# Substitutions in a minibinder against ribosome-recycling factor

Target, ribosome-recycling factor: MFDTDTHELKMTSALEHFEDELKKVRTGRAHPSMLEGIKVEVYGSAMPLNQVANITAPEPQLLQITPFDPSNIQSIAAAIRADQSLGFNPSDDGRLIRVPVPPLTEERRKQMVKQTGEKVEEARIALRNIRQDALKDAKRKKDAKELSEDDVKAVEKEIDRLMAEYQVKIESAFKAKEKDILTI

Starting binder: PTEADKEMERLWRELIELMREFRPLYQRADDDDDDEELEKILDKIIKQYKNLVANFKKRKDEFTEDELEKWAYYIDWHLFVIKEFREQLRQ

Predicted starting complex, target first:
Amino acid sequence: MFDTDTHELKMTSALEHFEDELKKVRTGRAHPSMLEGIKVEVYGSAMPLNQVANITAPEPQLLQITPFDPSNIQSIAAAIRADQSLGFNPSDDGRLIRVPVPPLTEERRKQMVKQTGEKVEEARIALRNIRQDALKDAKRKKDAKELSEDDVKAVEKEIDRLMAEYQVKIESAFKAKEKDILTI
Amino acid sequence: PTEADKEMERLWRELIELMREFRPLYQRADDDDDDEELEKILDKIIKQYKNLVANFKKRKDEFTEDELEKWAYYIDWHLFVIKEFREQLRQ
Repeated sequence: MFDTDTHELKMTSALEHFEDELKKVRTGRAHPSMLEGIKVEVYGSAMPLNQVANITAPEPQLLQITPFDPSNIQSIAAAIRADQSLGFNPSDDGRLIRVPVPPLTEERRKQMVKQTGEKVEEARIALRNIRQDALKDAKRKKDAKELSEDDVKAVEKEIDRLMAEYQVKIESAFKAKEKDILTI
Repeated sequence: PTEADKEMERLWRELIELMREFRPLYQRADDDDDDEELEKILDKIIKQYKNLVANFKKRKDEFTEDELEKWAYYIDWHLFVIKEFREQLRQ
């Protein structure tokens, strides 16, 4: 029996790569990873922010920092304010530090949608190449009498089913990302 | 500082060290094994928090007024942090 598992694994890998590439396209929504590079002077040393505070995103344009040790509030706020990456302007109420995340400009949003579309096209090309290789492999095996004509038809049907499934996943991910970029 | 305060400080430092493990692991967690490890760390955090609270209640008469206010504030604070950790695991 012809084994489509190898080709399906290649399609899964292509989708995973695509999803990873989409994560790199910034949506303008607040995400704790925006603060990953920040070091805070506490206890006589520079420590990563994520070792001295909990970081959450309770609203789409707001980061919230909850220090493990409330005596560090001022040091943490100062470290965030000193960071040059996005021009953060933290405020604190003596318990929590709130960091508004600036919105993307319209021009930048259009650029991000374009980048997303480029990743979608790359993923669709990868899937089409995998399909083509799978069909060539099935024909080679038929010519070598390892598969019957009915076997090849079954392979074509299964590959086409997988293609439709994965193209739907790509389209759904694109629409979700596009919506995220355009609504923030 | 009183001897009760020094013991609370020791227990509190242990709690903070456990909290330091949770946040970086949560950021990189991708699979079921990481979820189980996060739950184990959170269980340790909750156990140490309960030890801190129990010690505070047990030695309450030994603290100065300022020390009582400090540890009551920290106890309330850490409960809030623990609730945030729980909410993050549910997501």

All structures and binding changes were computed by a model assessing each variant's interface, and none was measured.

## R23M/Y74R

In the starting binder, the first parent, Arg23 lay against target Asn50, Asn54 and Ile55, hydrogen-bonding to the Ile55 backbone, while Tyr74 rested on target Pro70. This mutant was predicted to bind far worse and could not be placed reliably. Methionine cannot donate arginine's hydrogen bond, but either substitution could have been responsible.

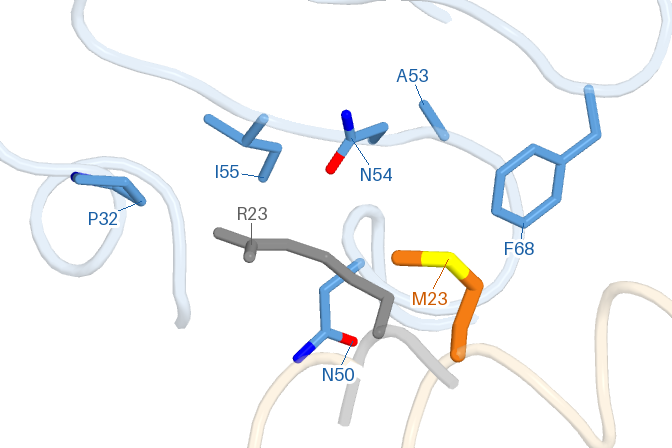
R23M near target Asn50, Asn54 and Ile55, with the old side chain gray, the new one orange and target residues blue. Each close-up shows one of several predicted models, with close polar atoms joined by dashes; a bond that most other predictions lack is treated as absent in the text.

## V81M/E84N

Binder Val81 touched target Phe68, and Glu84 hydrogen-bonded to target Asn54, Gln64 and Thr66. The modelled interface deteriorated sharply. Met81 reached Thr66 as well as Phe68, but Asn84 only grazed Gln64 and Thr66, and binder Arg20 and Arg23 lost contacts. Asparagine was probably too short to maintain glutamate's network.

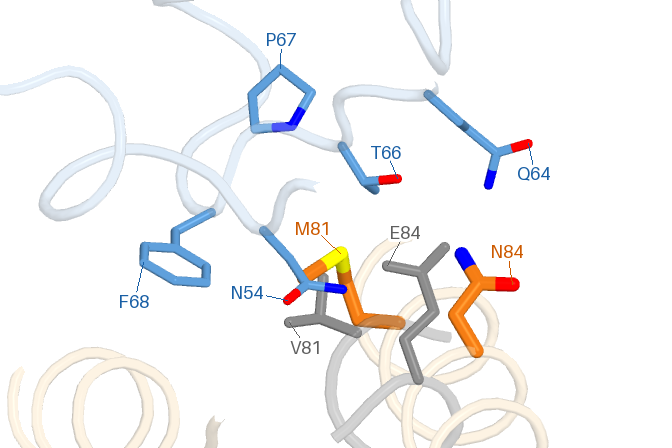
V81M/E84N beside target Asn54, Gln64, Thr66 and Phe68.

## Y73F/E84N

Binder Tyr73, which lay on target Pro70, lost its hydroxyl, and the hydrogen-bonding Glu84 again became asparagine. The mutant came out far behind in the prediction, with no dependable binding position. The shared E84N was the likelier cause, though it was not isolated.

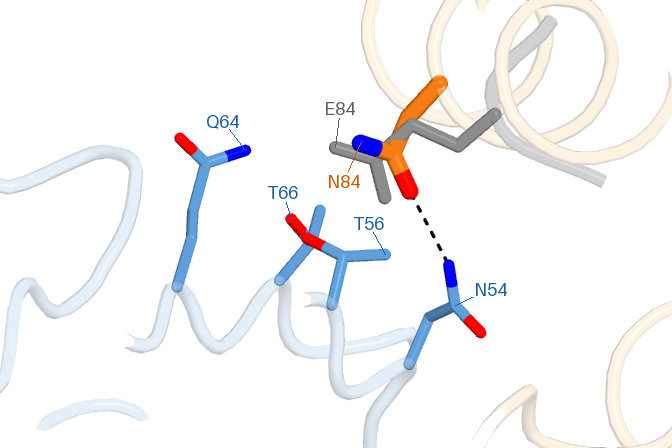
E84N with target Asn54, Thr56, Gln64 and Thr66.

## I16K/R23M

Binder Ile16 packed against target Phe68, and Arg23 held the backbone of target Ile55. Predicted affinity was much lower, and the complex was uncertain. Lysine may have put an unwelcome charge beside the aromatic ring, adding to any cost of R23M.

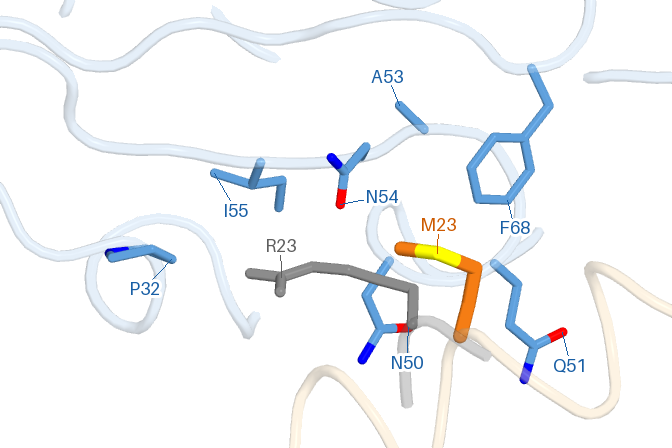
R23M overlaid on the parent's pose, near target Asn50, Asn54 and Ile55.

## M19R/R23H

Binder Met19 also covered target Phe68, one helical turn from Arg23 and its contacts with target Asn50, Asn54 and Ile55. Replacing both was predicted to be severely damaging. No trustworthy arrangement emerged, but losing nonpolar cover over Phe68 was a plausible contributor.

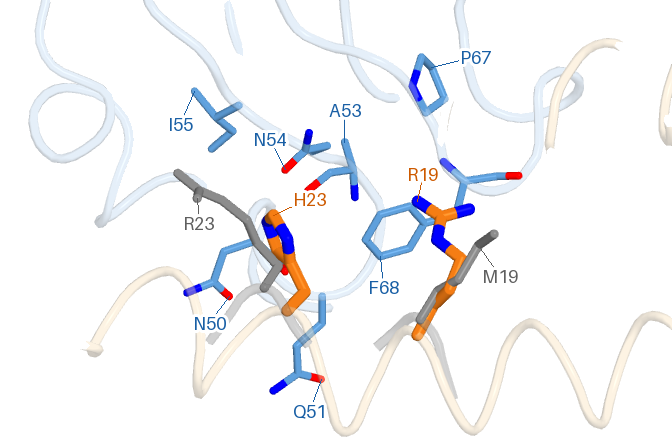
M19R/R23H overlaid on the parent's pose, with target Asn50, Ile55 and Phe68.

## R23S/P24V

Binder Arg23, bonded to the backbone of target Ile55, was replaced together with Pro24, which touched target Asn50. The modelled interface improved, and this mutant became the parent.

Ser23 hydrogen-bonded to the backbones of target Asn50 and Ala53 and touched Phe68, while Val24 merely brushed target Asn50 and Gln51. Binder Tyr74 gained a hydrogen bond to target Asp69. A small hydroxyl side chain may have fitted closer than methionine or histidine could, and removing proline may have relaxed the first helix.

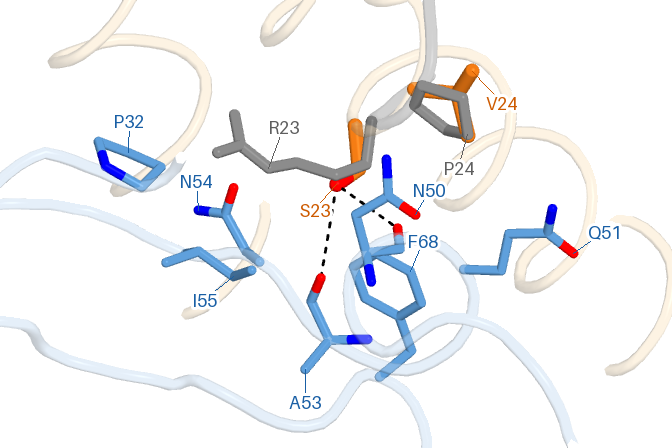
R23S/P24V beside target Asn50, Gln51, Ala53 and Phe68.

## F80A/Q88A

On the binder's third helix, Phe80 covered target Thr66 and Leu96, while Gln88 hydrogen-bonded to target Asn54 and touched Thr56. The double alanine mutant was predicted to bind much worse. Neither alanine kept a steady contact, presumably for lack of reach, and binder Arg20 lost a bond to the backbone of target Gln51.

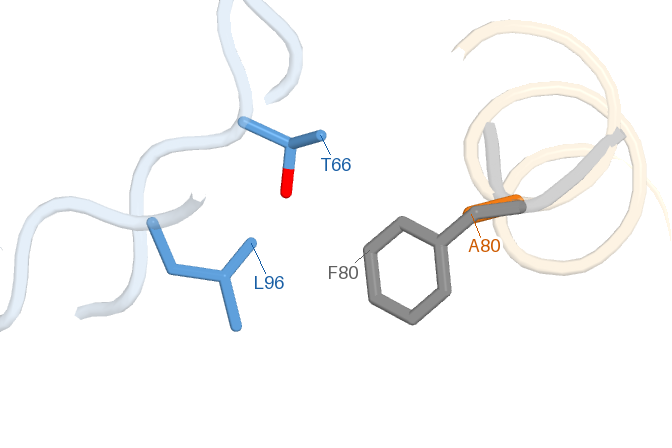
F80A next to target Thr66 and Leu96.

## Y74R/Q88Y

Binder Tyr74 contacted target Asp69 and Pro70, and Gln88 contacted target Asn54 and Thr56. Predicted affinity was far lower, with no reliable placement. A bulky ring may have been a poor replacement for the glutamine amide, although the substitutions' effects could not be separated.

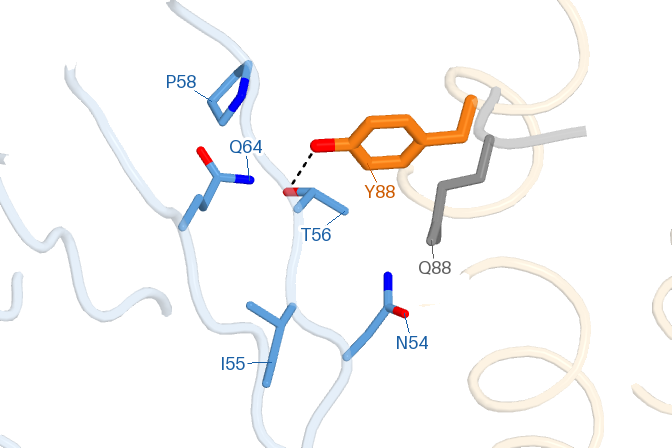
Q88Y near target Asn54, Ile55 and Thr56.

## K50E/W77H

Lys50, on the binder's second helix, had no steady target contact. Binder Trp77 spanned target Thr66, Pro67, Pro70 and Arg95 and hydrogen-bonded to the Pro67 backbone. The pair was predicted to be highly damaging, leaving the complex ill-defined. The contacts did not explain this, though the charge reversal might have disturbed the binder itself.

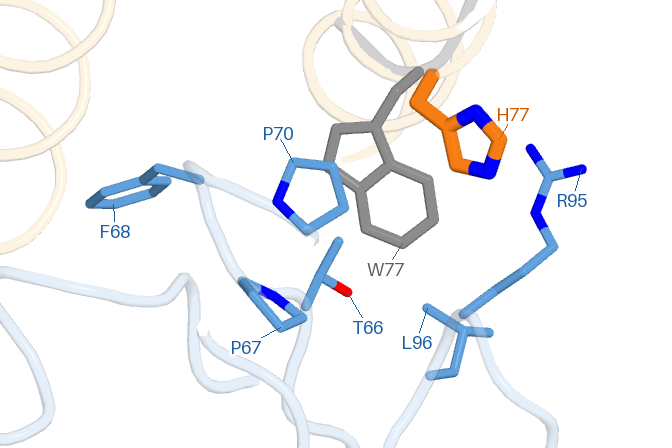
W77H overlaid on the parent's pose, among target Thr66, Pro67, Pro70 and Arg95.

## W77T/F80Y

Binder Trp77 bonded to the backbone of target Pro67, and nearby Phe80 lay over target Thr66 and Leu96. This mutant fell far behind in the prediction and had no credible pose. Threonine probably could not reach Pro67, and the tyrosine hydroxyl may have suited Leu96 poorly.

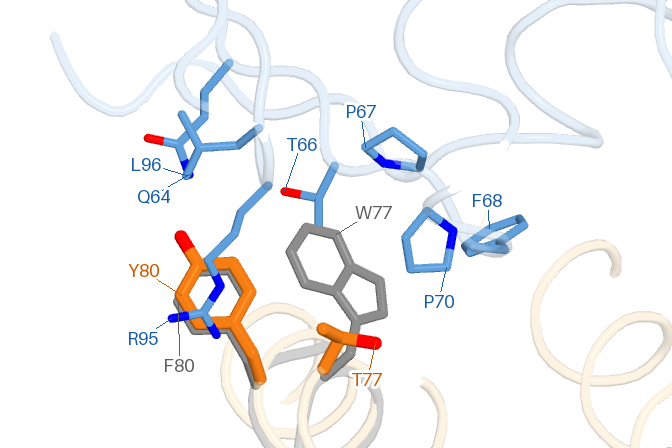
W77T/F80Y with target Thr66, Pro67, Arg95 and Leu96.

## H78K/Q88A

Binder His78 only skimmed target Phe68 in this parent, whereas Gln88 hydrogen-bonded to target Asn54. Binding was predicted to be far worse, and the docking was uncertain. Losing the glutamine amide or placing a charge near Phe68 could each have contributed.

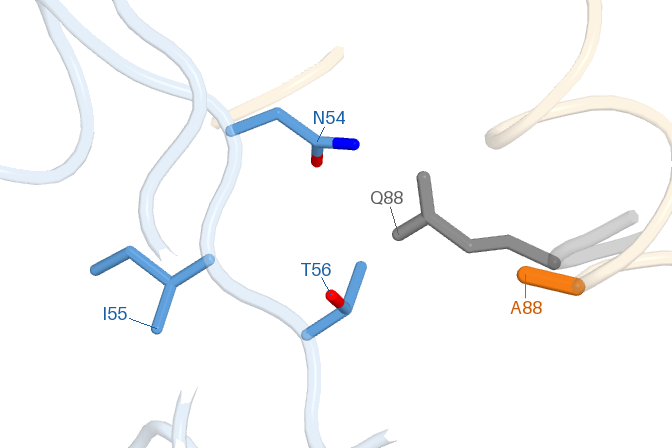
Q88A overlaid on the parent's pose, beside target Asn54, Ile55 and Thr56.

## V24E/E84H

Binder Val24 lightly touched target Asn50 and Gln51, while Glu84 bonded to target Asn54, Gln64 and Thr66. The modelled interface deteriorated. Glu24 and His84 made only glancing contacts, and binder Ser23 traded its backbone bonds for one to target Asn54. Histidine apparently could not reproduce the carboxylate's network.

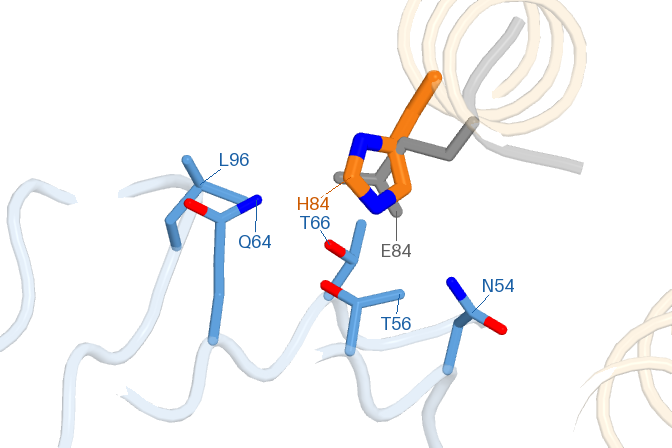
E84H among target Asn54, Thr56, Gln64 and Thr66.

## W12F/W77H

Binder Trp12 rested on target Asp69, and Trp77 stretched across target Thr66, Pro67, Pro70 and Arg95. The mutant came out ahead in the prediction and was carried forward as the parent.

Phe12 still touched Asp69, and His77 kept the Pro67 backbone bond and the Pro70 contact, suggesting that a ring NH sufficed without tryptophan's bulk. Binder Arg13 gained a salt bridge to target Asp69 and a hydrogen bond to target Tyr43, perhaps outweighing bonds lost by binder Arg20, Ser23 and Tyr74. Neither substitution could be credited alone, but K50E now looked the likelier problem in K50E/W77H.

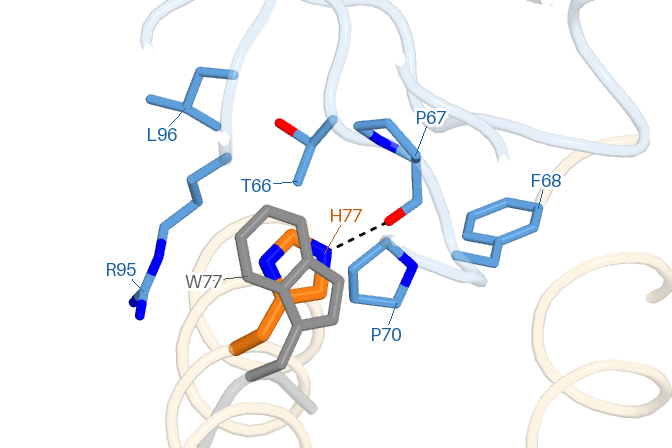
W77H beside target Thr66, Pro67, Pro70 and Arg95.

## D76N/F80M

Binder Asp76 formed a salt bridge with target Arg95, and Phe80 covered target Thr66 and Leu96. The modelled interface deteriorated greatly. The binder shifted, Asn76 made no steady contact, and Met80 lay against Arg95 and Leu96. Losing the charge and the ring together may have loosened this edge.

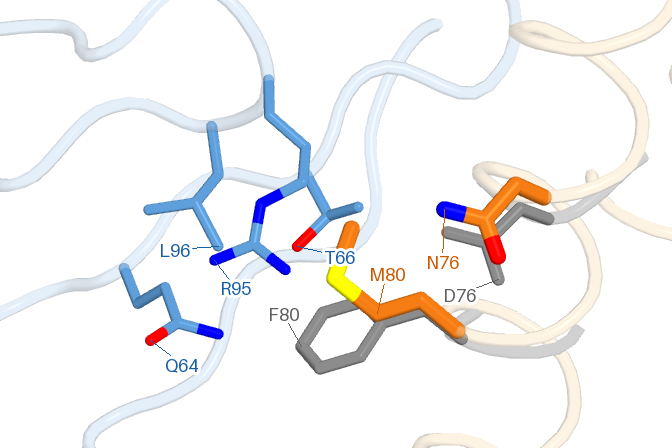
D76N/F80M near target Thr66, Arg95 and Leu96.

## Y73H/F80L

In this parent, binder Tyr73 touched target Pro70 and Arg95 and bonded to the Gly94 backbone, while Phe80 still covered target Thr66 and Leu96. The substitutions were predicted to be tolerated, with little change, and the parent was kept. His73 made only faint contacts, Leu80 retained just Thr66, and binder Asp76 lost its salt bridge to Arg95. The contacts did not explain the tolerance, but that bridge appeared dispensable here.

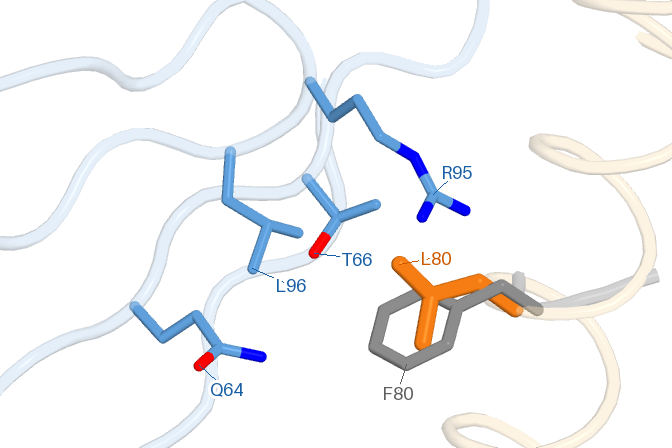
F80L with target Thr66, Arg95 and Leu96.

## D76S/E84S

Binder Asp76 paired with target Arg95, and Glu84 with target Asn54, Gln64 and Thr66. With serine at both positions, predicted affinity was much lower and no pose was convincing. Given the preceding mutant, loss of the Glu84 network was the more probable cause.

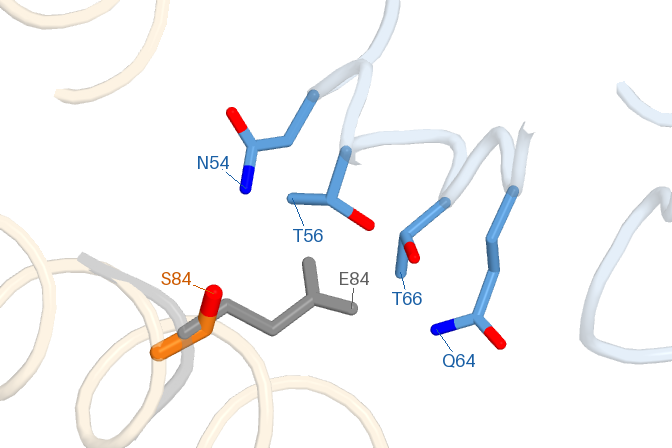
E84S overlaid on the parent's pose, with target Asn54, Gln64 and Thr66.

## V24T/Y74R

Binder Val24 brushed target Asn50 and Gln51, and Tyr74 lay on target Pro70. Predicted binding was essentially unchanged, so the parent stayed. Thr24 made the same light contacts, Arg74 grazed target Asp69, and binder Arg20 regained contacts with target Met47 and the Gln51 backbone. The earlier Y74R mutants may therefore have suffered mainly from R23M and Q88Y, although their parents differed.

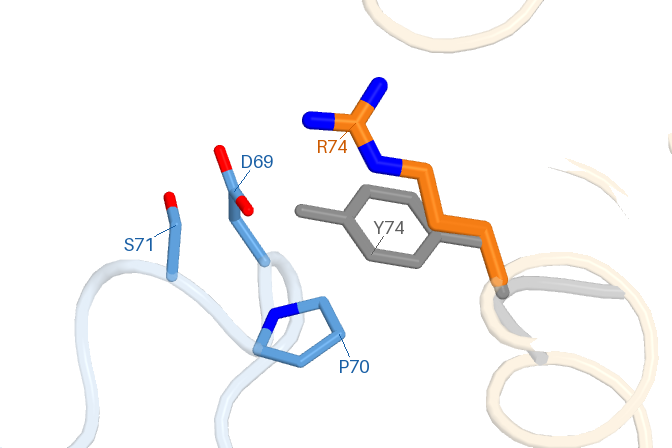
Y74R near target Asp69, Pro70 and Ser71.

## The resulting design

The best design carried W12F/R23S/P24V/W77H and was predicted to bind far better than the starting binder, with a confidently modelled interface.

Its sequence: PTEADKEMERLFRELIELMREFSVLYQRADDDDDDEELEKILDKIIKQYKNLVANFKKRKDEFTEDELEKWAYYIDHHLFVIKEFREQLRQ

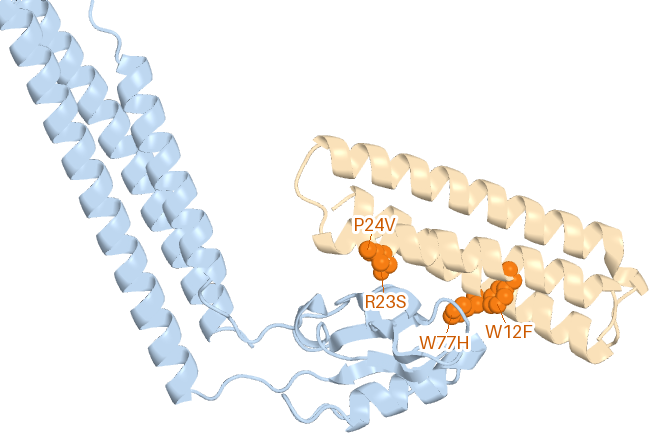
The whole final complex, with the target pale blue, the binder pale orange and side chains differing from the start as orange spheres.

## What the target wants from a binder

The predictions favored nonpolar cover for target Phe68, supplied by binder Ile16, Met19, Val81 and Phe85. Beside it, they favored long polar side chains: binder Glu84 for target Asn54, Gln64 and Thr66, and Gln88 for Asn54. Every mutant replacing either was predicted to bind worse.

Binder position 23 did best with serine bonded to the backbone of target Asn50, alongside valine or threonine at 24. Position 77 suited a ring donating a hydrogen bond to target Pro67, and position 80 a sizeable hydrophobe over target Thr66. With Phe12 and His77, binder Arg13 engaged target Asp69 and Tyr43. Binder positions 73 and 74 were more permissive.

The predictions argued against positive charges at binder positions 16, 19 and 78 around target Phe68, methionine or histidine at 23, short side chains at 77 and 80, and charge reversal at binder Lys50. Because substitutions always came in pairs, these individual preferences remained inferences.